Minibinder variants against an Abiotrophia Bro domain protein

An arginine on one of the target's helices stands out at this site, ringed by acidic side chains of the starting 78-residue minibinder. The target is a Bro domain protein from Abiotrophia, the toxin component of a toxin-antitoxin system, and the sequence may cover just one domain. All structures here are computed, so every effect on binding is a prediction, not a measurement.

Target: MATNVNKNTNKANSLSPQDVQTVLAALMKLASDRPALESRPEPVILPAVAEGLASIRRQCLRDWLGGPQAPAYLNEGLRYRLFHQAQRDFKLQFEVSRFDMIRQGDKQAALDFWAKWQPASALRQAIQACNEREGQDL

Starting binder: MFSKEEKERFLALKIAYYANPSEEFIKKAIKIMKLKLKKLGDDKEIKKNAKKELKLAKSDKEFFEMYMDWVMDLVEEN

Co-folded model of the target and the binder:
């Protein structure tokens, strides 16, 4: 970088417009000298696929809560805790900031994730306790 | 009771959300989901949860996604 500074046009204490152009030109040359055009990032899944993954997530979480009529499912707090934990784990696993930003090539891995995912032990115990306590009220 | 056509239209709403997850779309979708919940009748627990969840879904996109999932399950079971 130091050898690329154009000293005949610049003040010593800041980047001049010419310095900016010099850096940009160097970066563009570096990019153009790369071997073979790199493939573009794979596109994210289509909206219908994102909805399909959301449906699988929904089934997984519904089953962990005991079904849509289960006391734990009707418990807003447990439903939200489970969803938040699941979303956090999914986003960390696939390094995405949003559920629907999964790349198309990761679709099968995302499906496999939901097939194997389970909540942390403390949350599983809270769900079980809620369903056992409320299930005794026939 | 929800017809097959009504369930399909709700599915289309969810797909449209993922195509355009804007705040404006979320507000419109919440109105539609309120109508779905209203059709389920006067179940006290559903009404209580829906009021609380609706308030949160307006300000939290991820909570809105949970709300969509919950409404879909209720629609599918009825």
């Amino acid at each position: 970088m130091a050898t690329n500074v154009n000293k005949n046009t610049n003040k010593a204490n800041s980047l001049s417009p010419q310095d900016v152009q010099t850096v940009l030109a160097a970066l563009m040359k570096l990019a153009s000298d790369r071997p073979a055009l790199e493939s573009r990032p794979e596109p994210v899944i289509l909206p219908a696929v994102a909805e399909g993954l959301a449906s699988i997530r929904r089934q997984c979480l519904r089953d962990w809560l005991g079904g849509p009529q289960a006391p734990a499912y009707l418990n807003e707090g447990l439903r939200y805790r489970l969803f938040h934990q699941a979303q956090r784990d999914f986003k960390l696993q696939f390094e995405v900031s949003r559920f629907d930003m999964i790349r198309q090539g990761d679709k099968q891995a995302a499906l496999d994730f939901w097939a194997k995912w389970q909540p942390a032990s403390a949350l599983r115990q809270a769900i079980q306790a809620c369903n056992e306590r409320e299930g005794q009220d026939l | 009771m929800f017809s097959k056509e009504e369930k399909e239209r709700f599915l289309a709403l969810k797909i449209a959300y993922y195509a355009n997850p804007s705040e404006e779309f979320i507000k419109k979708a919440i109105k539609i989901m309120k109508l779905k919940l209203k059709k389920l009748g006067d179940d006290k627990e559903i009404k209580k949860n829906a009021k609380k969840e609706l308030k949160l879904a307006k300000s939290d996109k991820e909570f809105f996604e949970m709300y969509m999932d919950w409404v879909m399950d209720l629609v599918e079971e009825n």

The first mutant changes binder arginine 9 to alanine, methionine 72 to serine and glutamate 77 to leucine. Arg9 has no lasting target contact, while Met72 rests against target Arg58, that central arginine, and Glu77 against target Pro68. Under these replacements, predicted affinity moves upward, and this becomes the working design. Ser72 and Leu77 keep the same partners, and binder Glu62 loses its hydrogen bond to target Gln87. The contacts do not explain the gain.

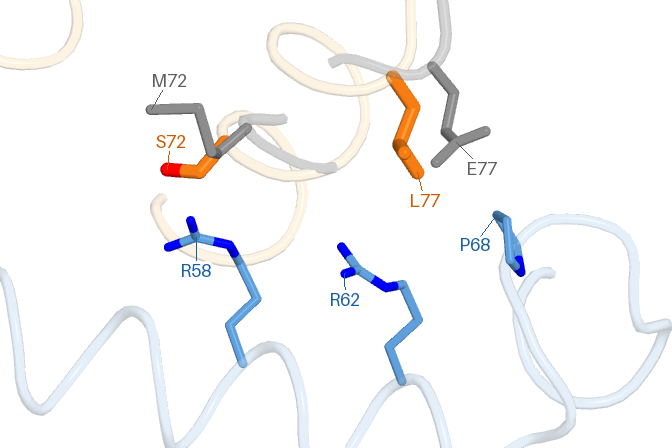
Glutamate 77 to leucine and methionine 72 to serine, with old side chains gray, new ones orange, and target Arg58, Arg62 and Pro68 blue. Dashes in these pictures mark polar contacts in a single prediction; only those that persist from model to model count as bonds in the text.

Next come isoleucine 15 to tryptophan, glutamate 45 to valine and glutamate 62 to leucine. Ile15 sits against target Pro47, Ala48 and Glu51, Glu45 grazes target Leu74, and Glu62 meets target Phe83 and pairs with Lys91. Against the target, this mutant is predicted to perform far worse than the working design. Val45 settles on target Leu74 and Leu62 on target Phe83, His84 and Gln87, but Trp15 loses Pro47. Its large ring may fit poorly, though its effect is not isolated.

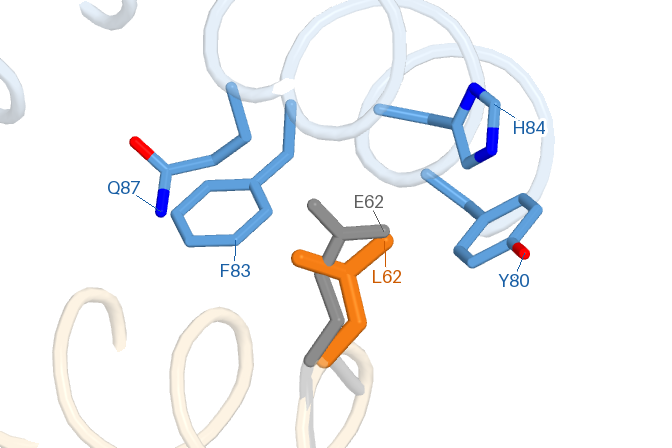
Glutamate 62 to leucine, with target Tyr80, Phe83, His84 and Gln87.

Another mutant takes lysine 14 to leucine, asparagine 49 to leucine and aspartate 69 to glutamate. Lys14 forms a salt bridge with target Glu51, Asn49 hydrogen-bonds to the backbone of target Leu74, and Asp69 pairs with target Arg57 while touching Arg58. Once these are in the sequence, affinity is expected to be far lower. No reliable binding arrangement emerges, perhaps because polar links are removed just as the acid facing target Arg57 is lengthened.

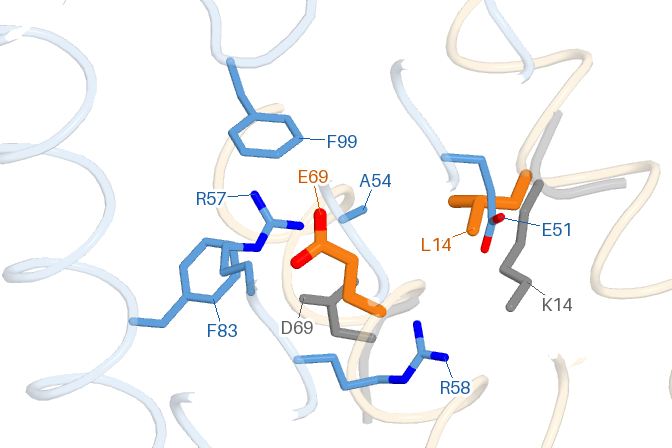
Aspartate 69 to glutamate and lysine 14 to leucine, near target Glu51, Arg57 and Arg58.

Phenylalanine 63 to glycine removes a ring that lies against target Tyr80. With this replacement, the binder is predicted to grip the target better, and the mutant becomes the working design. Gly63 makes no persistent contact, but binder Glu62 regains its hydrogen bond to target Gln87, and binder Glu76 gains a salt bridge to target Arg62. Losing bulk may let the helix seat better, despite glycine's usual cost to helix stability.

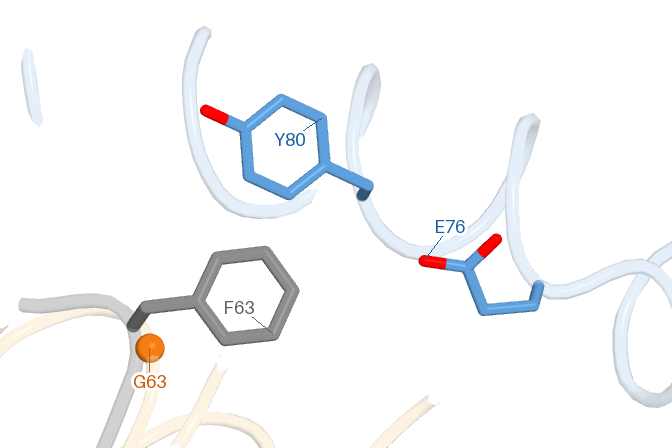
Phenylalanine 63 to glycine, with target Glu76 and Tyr80.

Serine 59 to lysine alters a position with no regular target partner. In the computational screen, it is predicted to leave binding about unchanged, and it is not kept. Lys59 only brushes target Tyr80, probably too lightly to matter.

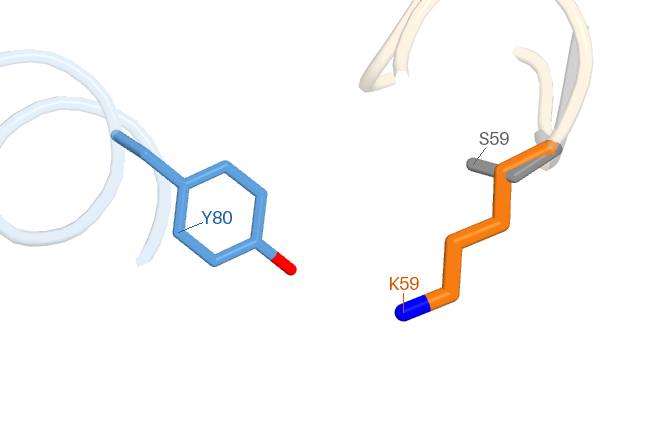
Serine 59 to lysine, beside target Tyr80.

The next mutant changes lysine 14 to tyrosine, lysine 52 to arginine and glutamate 76 to glutamine. Lys14 pairs with target Glu51, Lys52 touches target Glu76, and the binder's own Glu76 bridges to target Arg58 and Arg62. The entry for this mutant is a predicted regression from the working design. Tyr14 lies against target Glu51 and Ala54 and hydrogen-bonds to Arg58, and Arg52 forms a salt bridge with target Glu76, but Gln76 disengages. The new contacts apparently fail to repay the lost charge pairs.

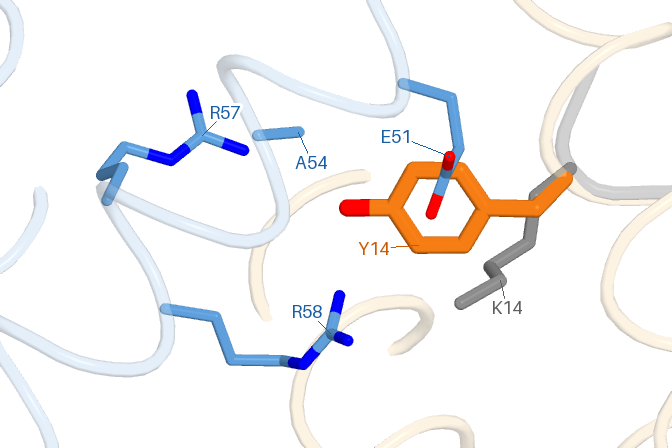
Lysine 14 to tyrosine, with target Glu51, Ala54, Arg57 and Arg58.

Alanine 19 to leucine, glutamate 65 to phenylalanine and aspartate 73 to asparagine come together. Ala19 touches target Pro47, and Glu65 skims target Arg57, Phe83 and Gln87. Asp73 pairs with target Arg58 and Arg62 and hydrogen-bonds to target Tyr73. Under these replacements, computed affinity moves sharply downward. The binder cannot be placed with confidence. Neutralizing Asp73 is a plausible cause, as is crowding by the larger side chains.

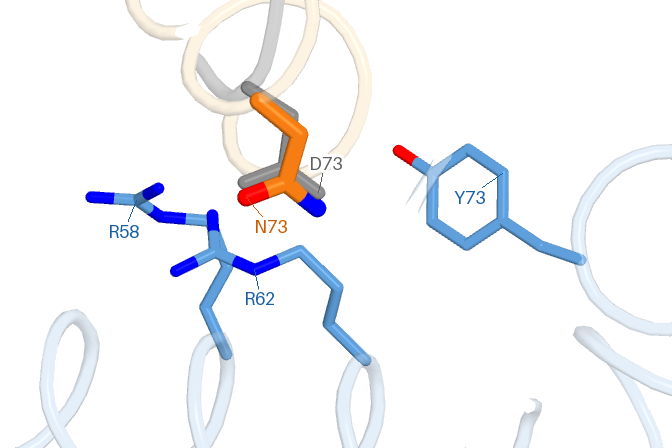
Aspartate 73 to asparagine, with target Arg58, Arg62 and Tyr73.

Serine 72 to histidine revisits a residue lying against target Arg58. Against the target, this mutant is modelled on par with the working design, which keeps serine. His72 holds the same contact, and the binder's second helix picks up target Leu15, Val23 and Leu27 without evident benefit. Position 72 seems tolerant of different sizes.

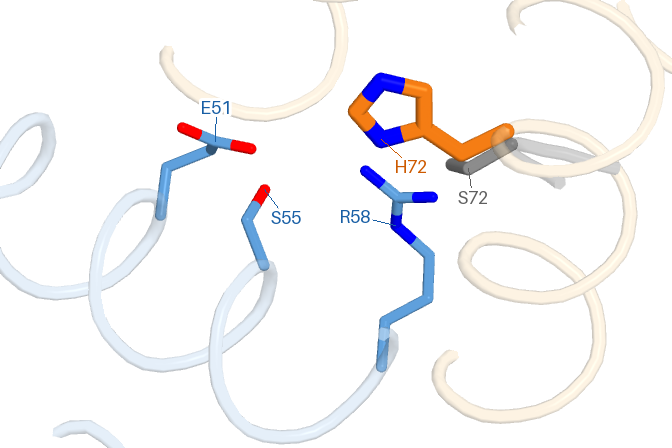
Serine 72 to histidine, with target Glu51, Ser55 and Arg58.

Isoleucine 15 to tyrosine is now combined with tyrosine 18 to phenylalanine and tryptophan 70 to glutamine. Ile15 covers target Pro47, Ala48 and Glu51, Tyr18 spans target Pro47, Ala50, Glu51, Ala54 and Asp100, and Trp70 leans on target Tyr73 and Arg79. Once all are in place, predicted affinity is far lower. There is no dependable complex to inspect, but packing may be disturbed on both main contact helices at once.

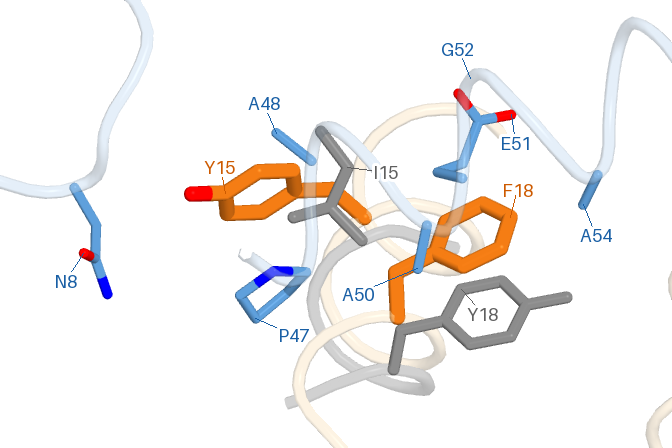
Tyrosine 18 to phenylalanine and isoleucine 15 to tyrosine, near target Pro47, Ala48, Ala50, Glu51 and Ala54.

The following mutant takes lysine 14 to glutamate, tyrosine 18 to asparagine and alanine 19 to leucine. Lys14 and Tyr18 both meet target Glu51, while Tyr18 and Ala19 share target Pro47. With these replacements, the binder is expected to grip far worse. Its placement is uncertain. Glu14 would probably repel target Glu51, and asparagine offers much less packing surface than tyrosine.

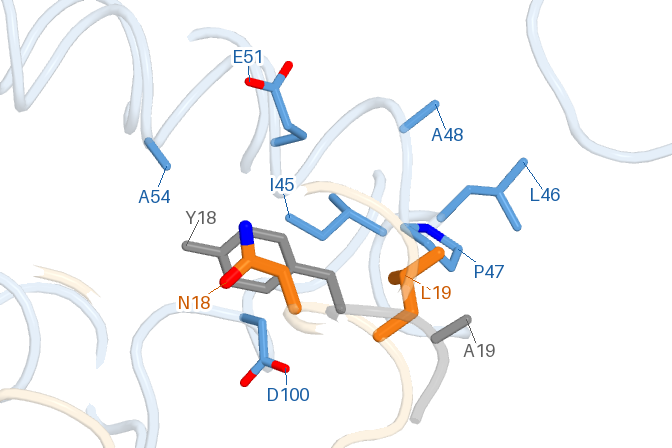
Tyrosine 18 to asparagine and alanine 19 to leucine, near target Pro47, Glu51, Ala54 and Asp100.

Isoleucine 15 to methionine is made alone, at the contact with target Pro47, Ala48 and Glu51. In the screen, it is predicted to weaken binding greatly. Met15 keeps Ala48 and Glu51 but, like tryptophan, loses Pro47. The binder shifts, parting its Glu62 from target Gln87 and its Trp70 from target Tyr73. Hydrophobicity seems insufficient here: isoleucine's compact, branched shape may help position the whole binder.

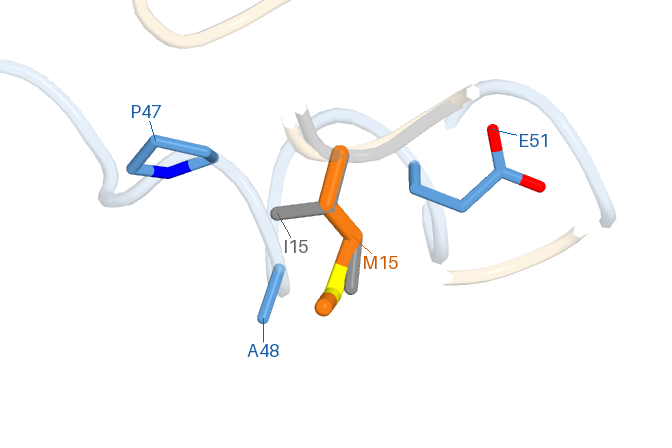
Isoleucine 15 to methionine, with target Pro47, Ala48 and Glu51.

Next are isoleucine 15 to threonine, leucine 56 to valine and aspartate 73 to alanine. Ile15 occupies the patch around target Pro47, Leu56 touches target Tyr80, and Asp73 engages target Arg58, Arg62 and Tyr73. The entry here is a large predicted regression from the working design. No trustworthy arrangement is found. Alanine cannot supply aspartate's polar bonds, and the other side chains shrink, so each could contribute.

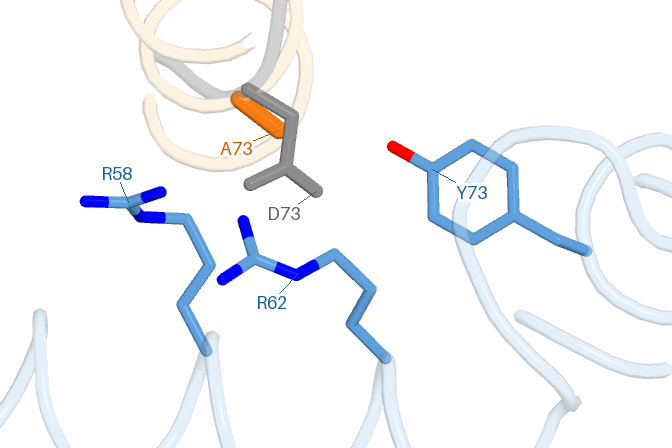
Aspartate 73 to alanine, with target Arg58, Arg62 and Tyr73.

Another mutant joins glutamate 45 to glutamine, serine 59 to lysine and methionine 66 to glutamine. Of the old residues, only Met66 consistently touches the target, at Tyr80 and Phe83. Under these replacements, predicted affinity hardly moves, and the working design stands. Gln45 grazes target Leu74, Lys59 stays free, and Gln66 keeps both aromatic partners, perhaps because its length resembles methionine's.

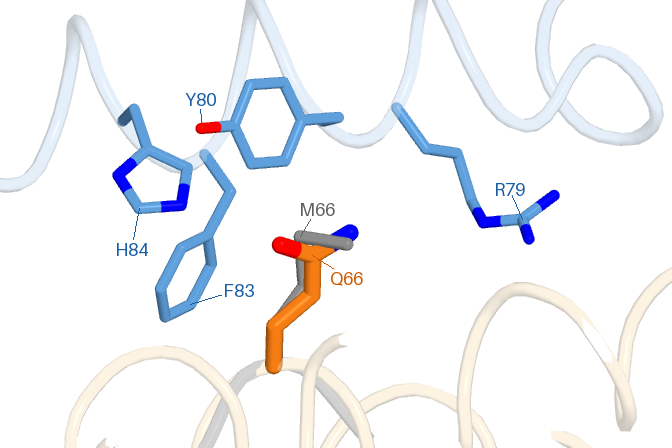
Methionine 66 to glutamine, with target Arg79, Tyr80, Phe83 and His84.

Serine 59 to lysine returns alongside glutamate 62 to leucine and leucine 77 to glutamate. Ser59 has no partner, and Leu77 rests on target Pro68. Glu62 touches target Phe83, hydrogen-bonds to Gln87 and pairs with Lys91. Against the target, this mutant is predicted to perform better than the working design, and takes its place. Leu62 nestles among target Tyr80, Phe83, His84 and Gln87, while Lys59 and Glu77 make only glancing contacts. The binder shifts, bringing its Leu13 onto target Leu24 and its Phe25 and Lys28 onto target Leu27. Leucine plausibly suits the aromatic patch, but it is never tested alone and also appears in the poorly ranked Trp15 mutant.

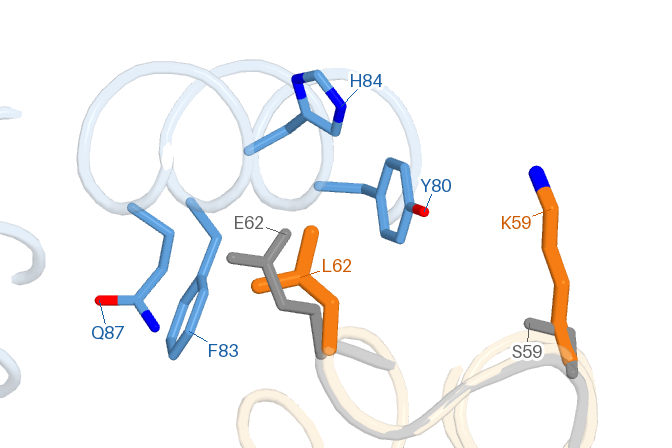
Glutamate 62 to leucine and serine 59 to lysine, with target Tyr80, Phe83, His84 and Gln87.

The next replacements are tyrosine 18 to asparagine, alanine 19 to lysine and glutamate 76 to aspartate. Tyr18 has its broad footprint plus a backbone hydrogen bond with target Arg40, Ala19 touches target Pro47, and binder Glu76 pairs with target Arg58. Once these are in the sequence, computed affinity is far lower. Lys19 adds target Ala31 and Arg34, and Asp76 bridges target Arg58 and Arg62, but Asn18 retains only target Pro47 and Ala50. Losing the ring is the likeliest cost, though lysine may also fit poorly.

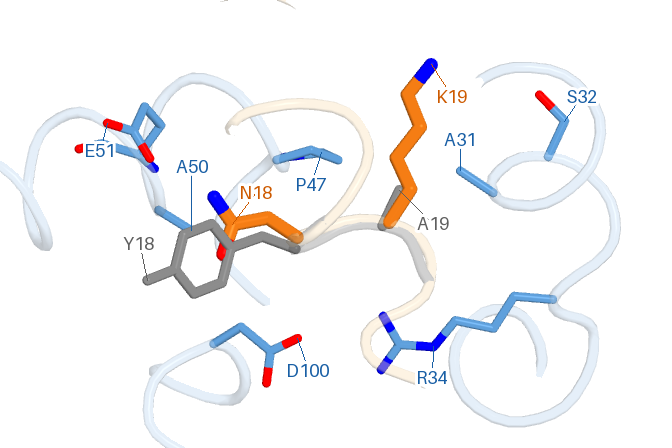
Tyrosine 18 to asparagine and alanine 19 to lysine, near target Ala31, Arg34, Pro47 and Ala50.

Glutamate 53 to valine replaces the salt-bridge partner of target Arg79. With valine, the binder is predicted to grip the target worse, so glutamate stays. Val53 merely skims target Glu76. Binder Trp70 now touches target Arg79, but this apparently cannot make up for the missing charge pair and contacts lost elsewhere.

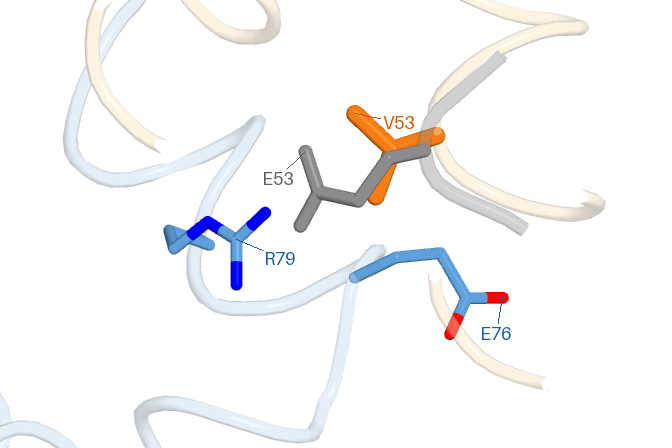
Glutamate 53 to valine, with target Glu76 and Arg79.

The best design overall carries Ala9, Lys59, Leu62, Gly63 and Ser72, with position 77 back at glutamate. Its interface is modelled with confidence, and it is predicted to bind far better than the start.

Final binder: MFSKEEKEAFLALKIAYYANPSEEFIKKAIKIMKLKLKKLGDDKEIKKNAKKELKLAKKDKLGFEMYMDWVSDLVEEN

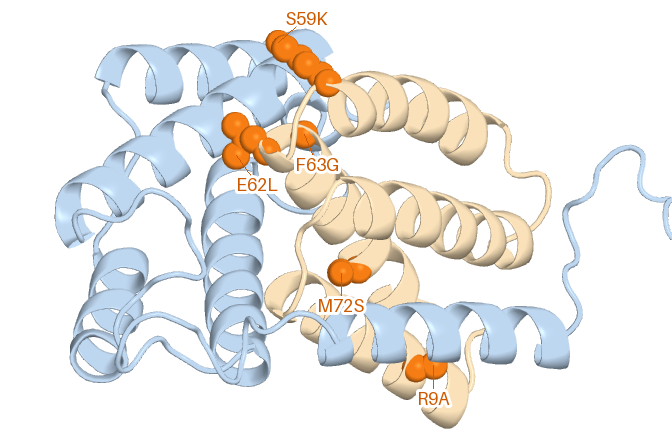
The whole final complex, target pale blue and binder pale orange, with side chains that differ from the start as orange spheres.

On the binder's first helix, the predictions favor a close fit to the target surface from Pro47 to Ala54. Isoleucine at 15 has the clearest support, since even methionine fares much worse. Combined replacements also point to tyrosine at 18, a small residue at 19 and lysine at 14 opposite target Glu51.

Facing the target's arginines, the predictions favor acids on the binder: Glu53 for Arg79, Asp69 for Arg57, Asp73 for Arg58 and Arg62, and Glu76 for Arg58. Only Glu53 is tested alone. Around target Tyr80 and Phe83, they favor glycine over phenylalanine at binder position 63 and, less certainly, leucine at 62, while 59, 66 and 72 appear to allow some variety. The changes to avoid are reshaping Ile15, shrinking Tyr18, and removing the charges that complement the target's.